Researcher: The target is subunit E of a V-type proton ATPase from Chlamydiota: MEATIKRSALDMKSVDTGKDKVKKICEVLKRETLDPAKKEADAIIHQAREEAAKIVEKAKHEAQKVHREAQKKIEEERNVFESSMNLACKKSLSTLKQEIEQKLFNSELSSWIRKGTQDPHVLAELISAIVKGIEKEGLDANLEVLIPSTVSAKAVNQTLVKGIAEKLKEKSVKIGEFEGGAEVKIVDQNITIDMTDDALKALVASFVRDDFRSAFFGNA

The starting design is a 66-residue minibinder: SIFTFLIRRSRTLERVLRAMKREAKKIPGDRERRFEVMMNSAKIAGVRTVIQVFQMEKREEERRNS

Predicted structure:
């Protein structure tokens, strides 16, 4: 009875001792081998995640840098384009003003001067003033005066101050190849004083052109 | 308007004419510069003639509008 109970109690105790012994061995293996290996594995994973995060942050920073540089370059190109466009507009407007100025100035000024300097009284006054200037310098020995082809030499000769016609070759003004103004030649000196319509236009052109530009377009 | 243009141009040329006369007085009257003095006198006459032409055109336009 004691041996049977002892064997039965030993077998039950042995089974319970066996479960406890296996449980303790498992706990030791977990603490001594499995737990350190899991820690090391977790540390490797953690370090890999940190490195991956650094790579992502570096890539994000580089992408932001590229984006900012691209935006800056676009803004610079936009500013250059706007400046170039403004300059092109100013140049185009200046060119248009010059073309309008040339057409109106050449036709209107030339017409007014030509028409006004076909009047025999205007011509006689102009010729007299020129001849007087020549006389003051003692250069009036032999003069030749040309007038427009559309103007009567007789009308101009009759309007001239007495004594001027006597200084002219053949005692009369001659017909020239121009439509307005006059031309006075000092024959002995081979000098020509050109006050034809084209010369009169050229003489005053710069002074009148600037004023025309101001009145028509304003000062720019 | 053409009338405003002619009036302003006559005034501009009157100022130019006065300036040309002042500069002409500064030219020495020696014999070496006789041709320069003569040419400046001719230019003064030319500017005066253009002024006269503009004044004639102004008076004609005023008559048309009266």
């Amino acid at each position: 009875m004691e041996a049977t109970i002892k064997r039965s109690a030993l077998d039950m105790k042995s089974v319970d001792t066996g479960k406890d012994k296996v449980k303790k061995i498992c706990e030791v293996l977990k603490r001594e081998t499995l737990d350190p290996a899991k820690k090391e594995a977790d540390a490797i994973i953690h370090q890999a995640r940190e490195e991956a995060a650094k790579i992502v942050e570096k890539a994000k920073h580089e992408a932001q840098k590229v984006h900012r540089e691209a935006q800056k370059k676009i803004e610079e190109e936009r500013n250059v384009f706007e400046s170039s466009m403004n300059l092109a507009c100013k140049k185009s407007l200046s060119t248009l003003k010059q073309e309008i100025e040339q057409k109106l100035f050449n036709s209107e000024l030339s017409s007014w001067i030509r028409k006004g300097t076909q009047d025999p009284h205007v011509l006689a006054e102009l010729i007299s003033a020129i001849v007087k200037g020549i006389e003051k310098e003692g250069l009036d020995a032999n003069l030749e005066v040309l007038i427009p082809s559309t103007v009567s030499a007789k009308a101009v000769n009759q309007t001239l101050v007495k004594g001027i016609a006597e200084k002219l070759k053949e005692k009369s003004v001659k017909i020239g190849e121009f439509e307005g103004g006059a031309e006075v030649k000092i024959v002995d000196q081979n000098i020509t004083i050109d006050m034809t319509d084209d010369a009169l236009k050229a003489l005053v052109a710069s002074f009148v052109r600037d004023d025309f530009r101001s009145a028509f377009f304003g000062n720019a | 308007s053409i009338f405003t243009f002619l009036i302003r141009r006559s005034r501009t040329l009157e100022r130019v004419l006065r300036a040309m006369k002042r500069e002409a007085k500064k030219i020495p009257g020696d014999r070496e510069r006789r041709f320069e003095v003569m040419m400046n006198s001719a230019k003064i006459a030319g500017v005066r003639t253009v002024i006269q032409v503009f004044q004639m055109e102004k008076r004609e336009e005023e008559r048309r509008n009266s």

Where does it sit?

Modeller: Its two helices lie on a largely helical, hydrophobic surface. The first meets the target's Trp112 and its stretch from Val204 to Phe212. The second runs from the target's strand residues Ile186, Ile191 and Ile193 past Leu126 to Trp112 and Lys115. All structures here are computed, and each effect on binding comes from a calculated interface score rather than an experiment.

Researcher: What does leucine 13 to asparagine do in the binder's first helix?

Modeller: The score is about the same, so the starting design remains the current lead. Leu13 packs against the target's Val204 and Val208, whereas the polar Asn13 only grazes Phe207. The pose shifts, and binder Arg9 and Val47 reach that phenylalanine, perhaps compensating.

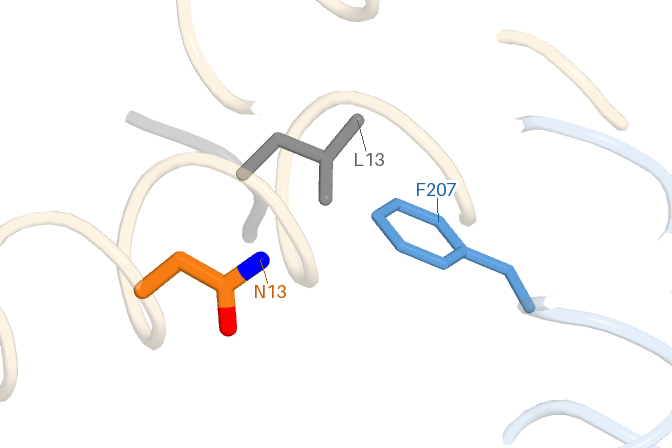
Leucine 13 to asparagine near Phe207, with the old binder laid onto the new pose, the old side chain gray, the new orange and target residues blue. Throughout, dashed lines are the polar contacts of just the one model drawn; the text goes by what most predictions agree on, which may be fewer bonds.

Researcher: And arginine 34 to glutamine with valine 50 to glutamine, in the second helix?

Modeller: That design is far inferior by the score, and no reliable pose emerges. In the current lead, Arg34 rests on the target's Glu137 and Leu139, and Val50 sits among its Ile113, Leu200 and Val204. Burying an amide in that greasy pocket is plausibly costly, but the replacements are not tested separately.

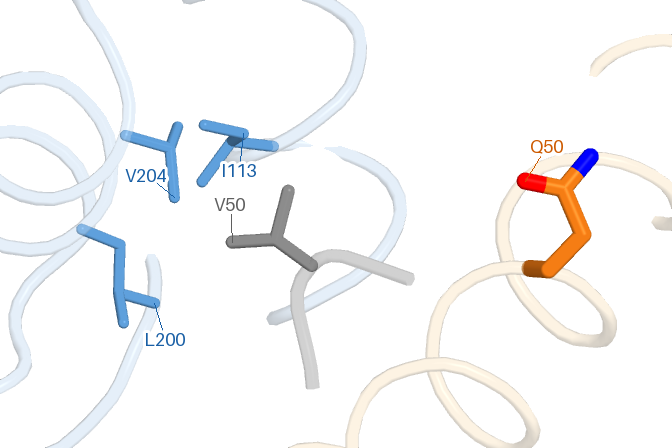
Valine 50 to glutamine among Ile113, Leu200 and Val204, with the variant laid onto the earlier pose.

Researcher: What about alanine 42 to tyrosine?

Modeller: It is inferior by the score. Ala42 hardly reaches the target, while Tyr42 presses against its Ile130, Gly133, Ile134 and Ile193. However, binder Phe35 and Val37 lose their contacts, which suggests that the bulky ring props this end of the helix away.

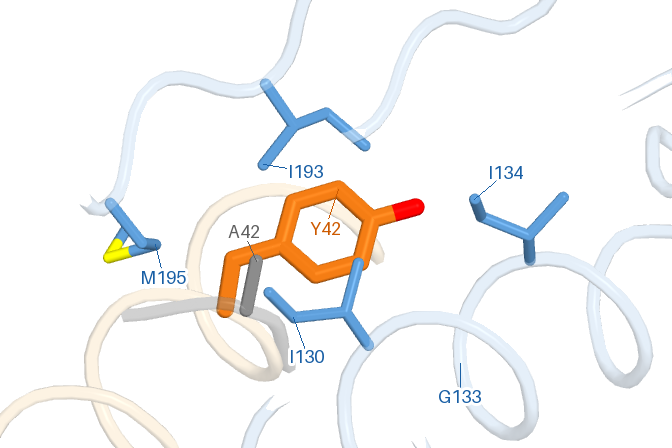
Alanine 42 to tyrosine with the target's Ile130, Gly133, Ile134, Ile193 and Met195.

Researcher: How does threonine 49 to aspartate fare?

Modeller: By the score it is far inferior, and its placement on the target becomes uncertain. Thr49 lies against the target's Leu126. A carboxylate there would probably have to shed water beside a hydrophobic side chain, with the target's like-charged Glu125 nearby.

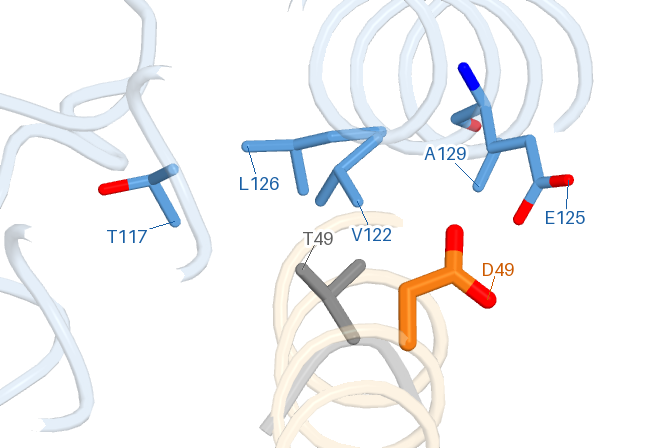
Threonine 49 to aspartate near the target's Val122, Glu125, Leu126 and Ala129.

Researcher: Back in the first helix, what does arginine 9 to serine give?

Modeller: A design far superior by the score, which becomes the current lead. Arg9 packs on the target's Val208, Asp211 and Phe212, with a salt bridge and a backbone hydrogen bond to Asp211. Ser9 keeps only the Val208 contact, but binder Ser1 now forms a backbone hydrogen bond with target Ala215, Thr4 touches that alanine, and Phe5 reaches Asp211. The small side chain seems to let the helix settle in a way worth more than the salt bridge.

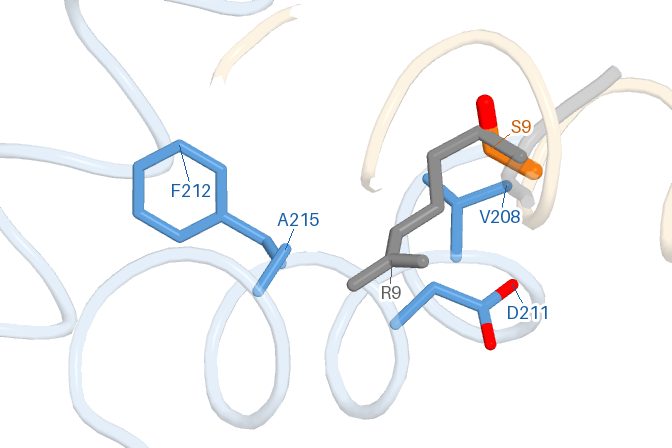
Arginine 9 to serine with the target's Val208, Asp211, Phe212 and Ala215.

Researcher: With Ser9 in place, what about leucine 13 to phenylalanine plus glutamine 52 to arginine?

Modeller: The pair is far inferior by the score. Phe13 keeps the target's Val204 and Val208 but loses Phe207. Arg52 trades a hydrogen bond with target Glu125 for a salt bridge, and also touches His121 and Val122. Elsewhere, binder Val50 loses target Ile113 and Arg34 loses a hydrogen bond to the Glu137 backbone, though other packing appears. These contacts do not clearly explain so large a drop.

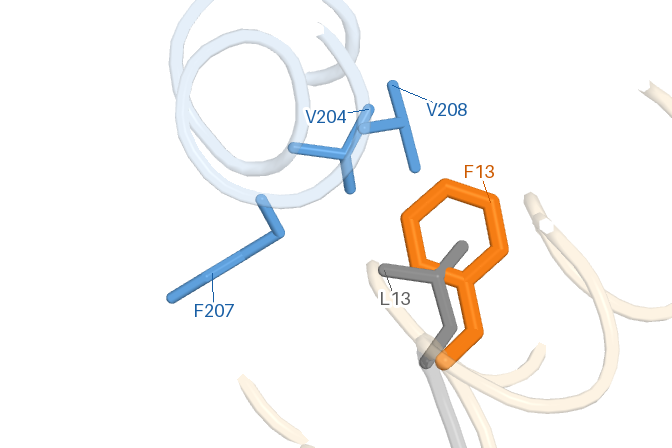
Leucine 13 to phenylalanine beside the target's Val204, Phe207 and Val208.

Researcher: And methionine 20 to glutamate with glutamine 52 to arginine?

Modeller: This design is superior by the score and takes over as the current lead. Neither Met20 nor Glu20 has a lasting target contact. Arg52 again replaces the hydrogen bond with a salt bridge to target Glu125, and leans on Val122. The first helix also readjusts: its tip leaves target Ala215 and Phe216, while Ile2 finds Leu104 and Phe212, and Phe3 finds Trp112. The charge pairing is an appealing explanation, but the gain belongs to both replacements together.

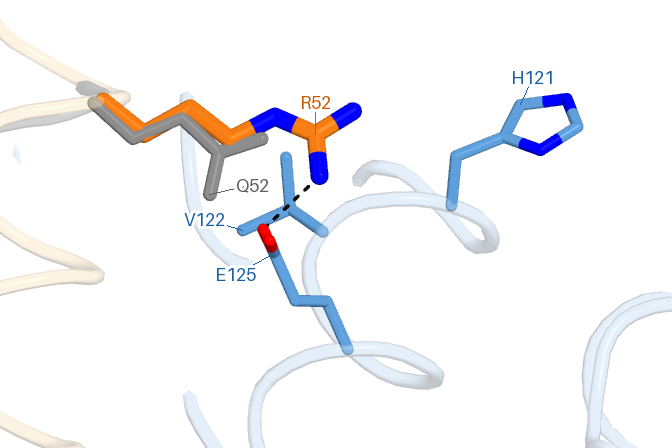
Glutamine 52 to arginine with the target's His121, Val122 and Glu125.

Researcher: Keeping Ser9, Glu20 and Arg52, what does methionine 56 to isoleucine do?

Modeller: It leaves the score essentially unchanged. Met56 rests on the target's Val122, which the shorter, branched Ile56 only brushes, and binder Arg52 loses some packing too. Close packing at this spot appears dispensable.

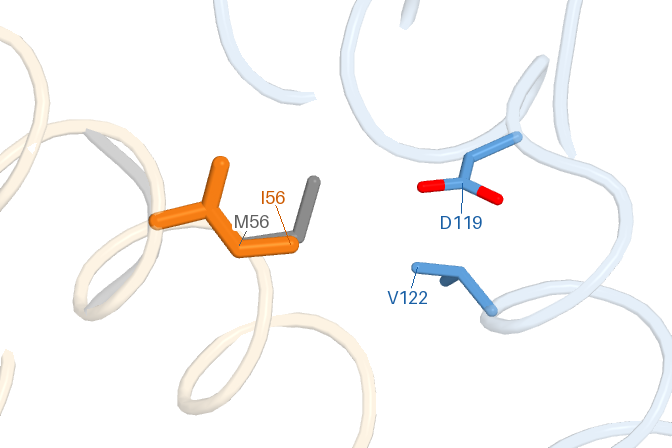
Methionine 56 to isoleucine near the target's Asp119 and Val122.

Researcher: What about arginine 52 to phenylalanine with glutamate 57 to proline?

Modeller: Far inferior to the current lead, by the score. Phe52 still touches the target's Val122 but cannot pair with Glu125. Pro57 stays against target Trp112 but gives up a salt bridge to Lys115, and binder Val53 loses that tryptophan. Proline also lacks the backbone hydrogen a helix needs, so distortion may add to the lost charge pairs.

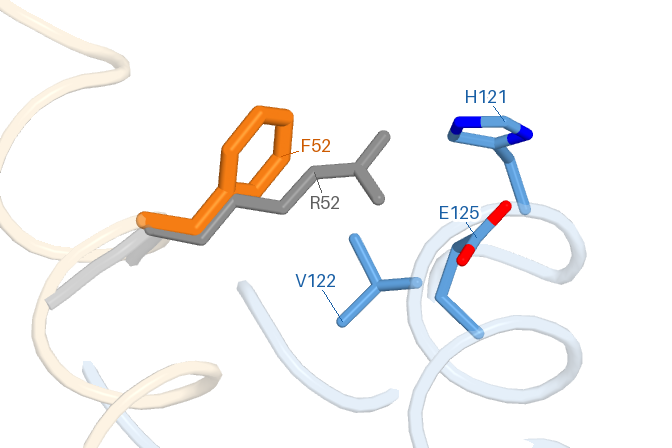
Arginine 52 to phenylalanine with the target's His121, Val122 and Glu125.

Researcher: And glutamate 60 to asparagine?

Modeller: The score hardly moves. Glu60 forms a salt bridge with the target's Lys115, while Asn60 has no persistent contact. That bridge may be worth little because binder Glu57 pairs with the same lysine.

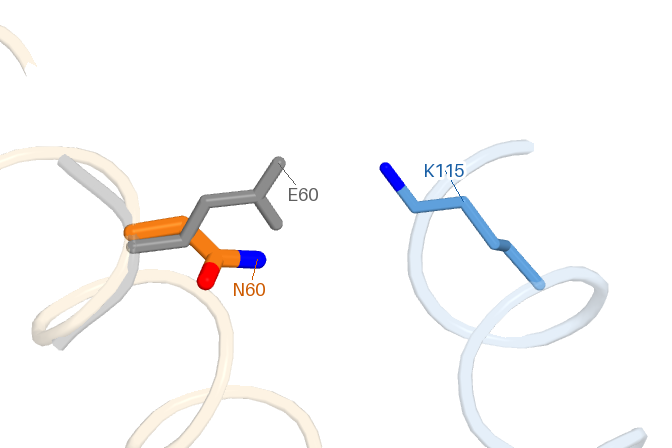
Glutamate 60 to asparagine near the target's Lys115.

Researcher: How about phenylalanine 5 to tyrosine with phenylalanine 35 to tryptophan?

Modeller: They come out level with the current lead. Tyr5 keeps the target's Asp211 and Phe216, adds a hydrogen bond to Asp211, and exchanges Phe212 for Ala215. Trp35 adds target Leu139 to the existing Ile191 contact, while binder Ile2 loses Leu104. Both sites seem to accept a larger ring, with no net reward.

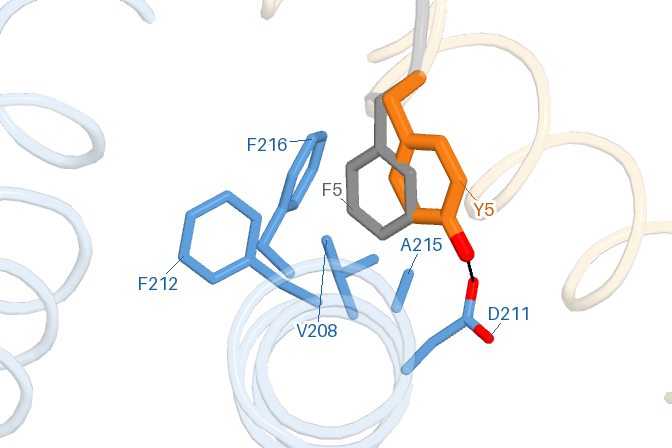
Phenylalanine 5 to tyrosine with the target's Val208, Asp211, Phe212, Ala215 and Phe216.

Researcher: What follows from arginine 31 to asparagine?

Modeller: No appreciable change in the score. Neither side chain at this second-helix position stays in touch with the target, so there is probably little to lose.

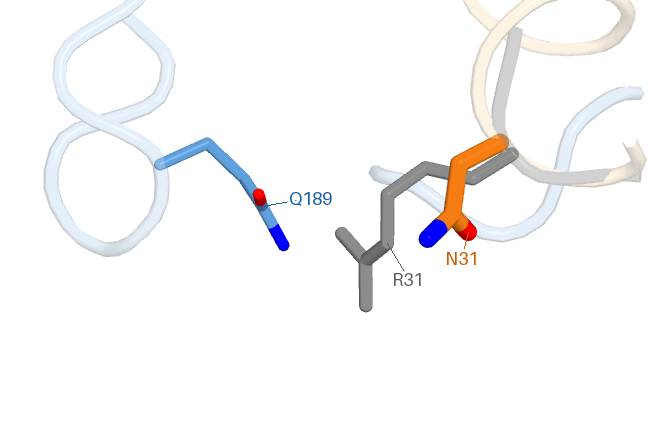
Arginine 31 to asparagine with the target's Gln189.

Researcher: And valine 37 to asparagine with phenylalanine 54 to leucine?

Modeller: The design scores about as well as the current lead. Asn37 lies against the target's Glu137, as valine does. Phe54 packs on target Leu109, whereas Leu54 only skims Leu109 and Trp112. New contacts from binder Leu6 to target Phe105 and from Phe5 to Ala215 may offset that.

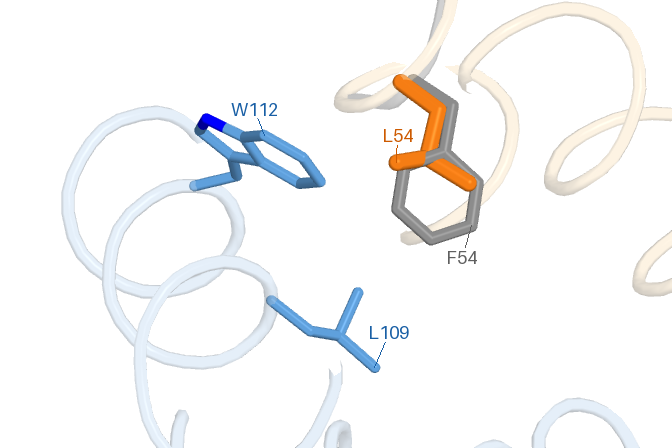
Phenylalanine 54 to leucine beside the target's Leu109 and Trp112.

Researcher: What about phenylalanine 3 to tyrosine with glutamate 57 to glutamine?

Modeller: The score is comparable. Both positions keep their packing on the target's Trp112, although neutral Gln57 loses the salt bridge to Lys115. The charge at 57 thus looks optional, which points suspicion in the earlier proline design toward the proline itself or the loss of Arg52.

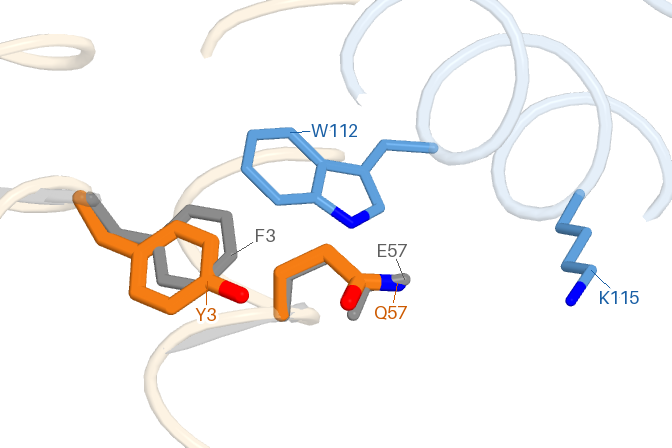
Glutamate 57 to glutamine and phenylalanine 3 to tyrosine, with the target's Trp112 and Lys115.

Researcher: And phenylalanine 3 to tyrosine with leucine 6 to methionine?

Modeller: Neither superior nor inferior by the score. Tyr3 stays on the target's Trp112. Leu6 touches that tryptophan too, but flexible Met6 reaches Leu104, Phe105 and Val208 instead, while binder Phe54 picks up Trp112. This looks like an even exchange of hydrophobic contacts.

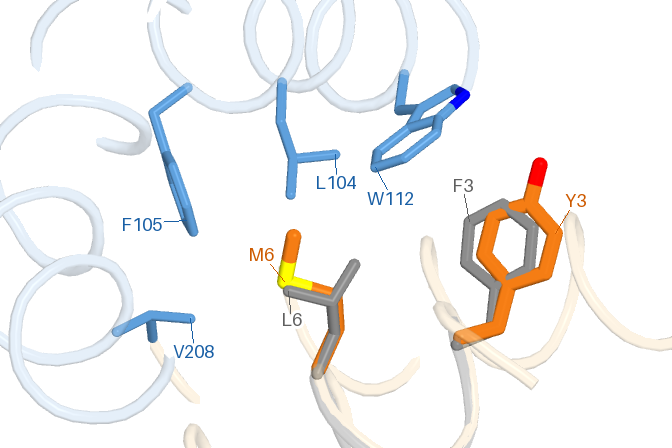
Leucine 6 to methionine and phenylalanine 3 to tyrosine, with the target's Leu104, Phe105, Trp112 and Val208.

Researcher: What do arginine 31 to tyrosine and alanine 42 to isoleucine give?

Modeller: Much the same score. Unlike Arg31, Tyr31 engages the target, packing on Leu139 and hydrogen bonding to Gln189. Ile42 extends alanine's contact with target Ile193 to Ile130 and Met195, but binder Met38 loses Ile193. Isoleucine appears easier to accommodate here than tyrosine, though the extra contacts bring no predicted gain.

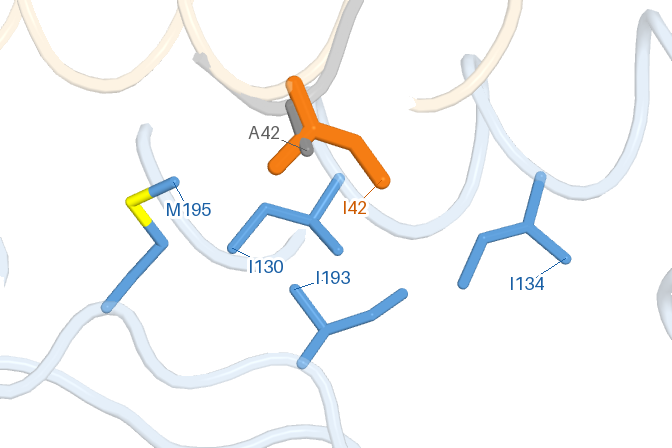
Alanine 42 to isoleucine among the target's Ile130, Ile134, Ile193 and Met195.

Researcher: How does leucine 13 to phenylalanine fare with lysine 43 to glutamine?

Modeller: It roughly ties with the current lead. Phe13 keeps the target's Val204 and Phe207 and adds Leu203, which Gln43 touches just as lysine does. Phe13 and Arg52 coexist here without penalty, so their earlier poor result seems to depend on context, such as the residues at binder positions 20 and 43.

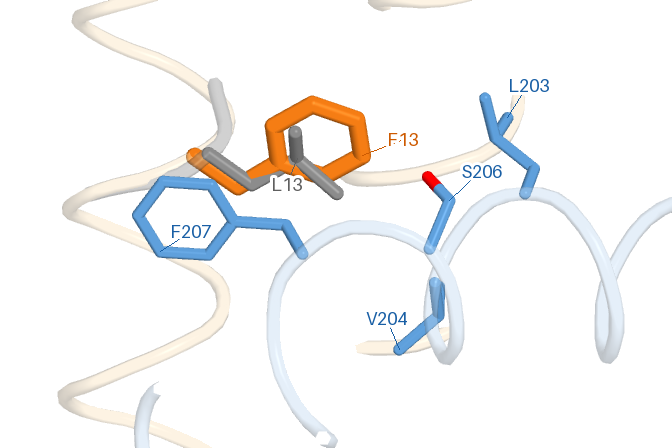
Leucine 13 to phenylalanine with the target's Leu203, Val204, Ser206 and Phe207.

Researcher: And isoleucine 2 to glycine?

Modeller: The score stays about where it is. Glycine gives up Ile2's packing on the target's Leu104 and Phe212, while binder Phe5 gains Ala215. The tip of this helix apparently contributes little that cannot be replaced.

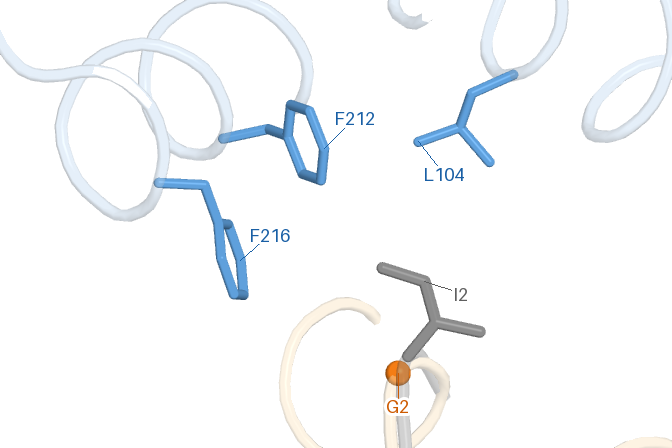
Isoleucine 2 to glycine near the target's Leu104, Phe212 and Phe216.

Researcher: Which design is best overall?

Modeller: The one carrying arginine 9 to serine, methionine 20 to glutamate and glutamine 52 to arginine. It is far superior to the start by the score, and its interface is predicted with confidence, with Ser9 now hydrogen bonding to target Asp211.

Its sequence is: SIFTFLIRSSRTLERVLRAEKREAKKIPGDRERRFEVMMNSAKIAGVRTVIRVFQMEKREEERRNS

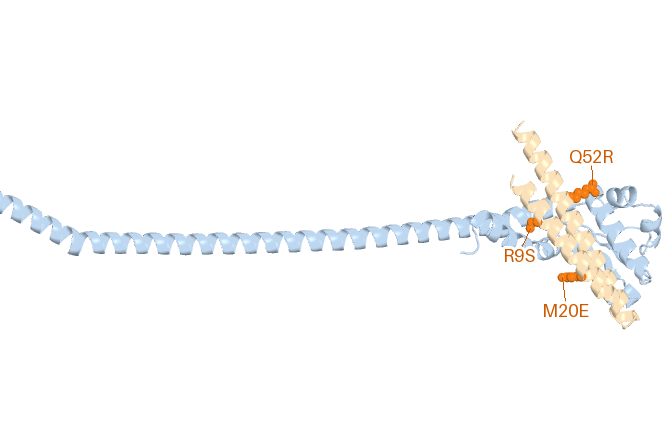
The final complex, with the target pale blue, the binder pale orange and side chains that differ from the start as orange spheres.

Researcher: So what does this target want from a binder?

Modeller: The predictions favor a largely nonpolar second-helix face: Met38 against the target's Ile134, Ile186 and Ile193, Thr49 on Leu126, Val50 among Ile113, Leu200 and Val204, and Val53 on Trp112. Of these, only position 49 is probed alone. On the first helix, they favor a small serine over arginine at 9, with aromatic or aliphatic groups at 3, 5 and 6 covering the target's Trp112 and the area around Phe212. Arg52 opposite target Glu125 belongs to the best design, though its benefit is seen only alongside Glu20.

Binder positions 2, 31, 56 and 60 look forgiving, and either salt bridge to target Lys115 seems expendable. The predictions argue against aspartate at 49 and tyrosine at 42 and, less certainly because they come in pairs of replacements, against glutamine at 50, phenylalanine at 52 and proline at 57. They favor side chains that let both helices sit well over those that merely add contacts.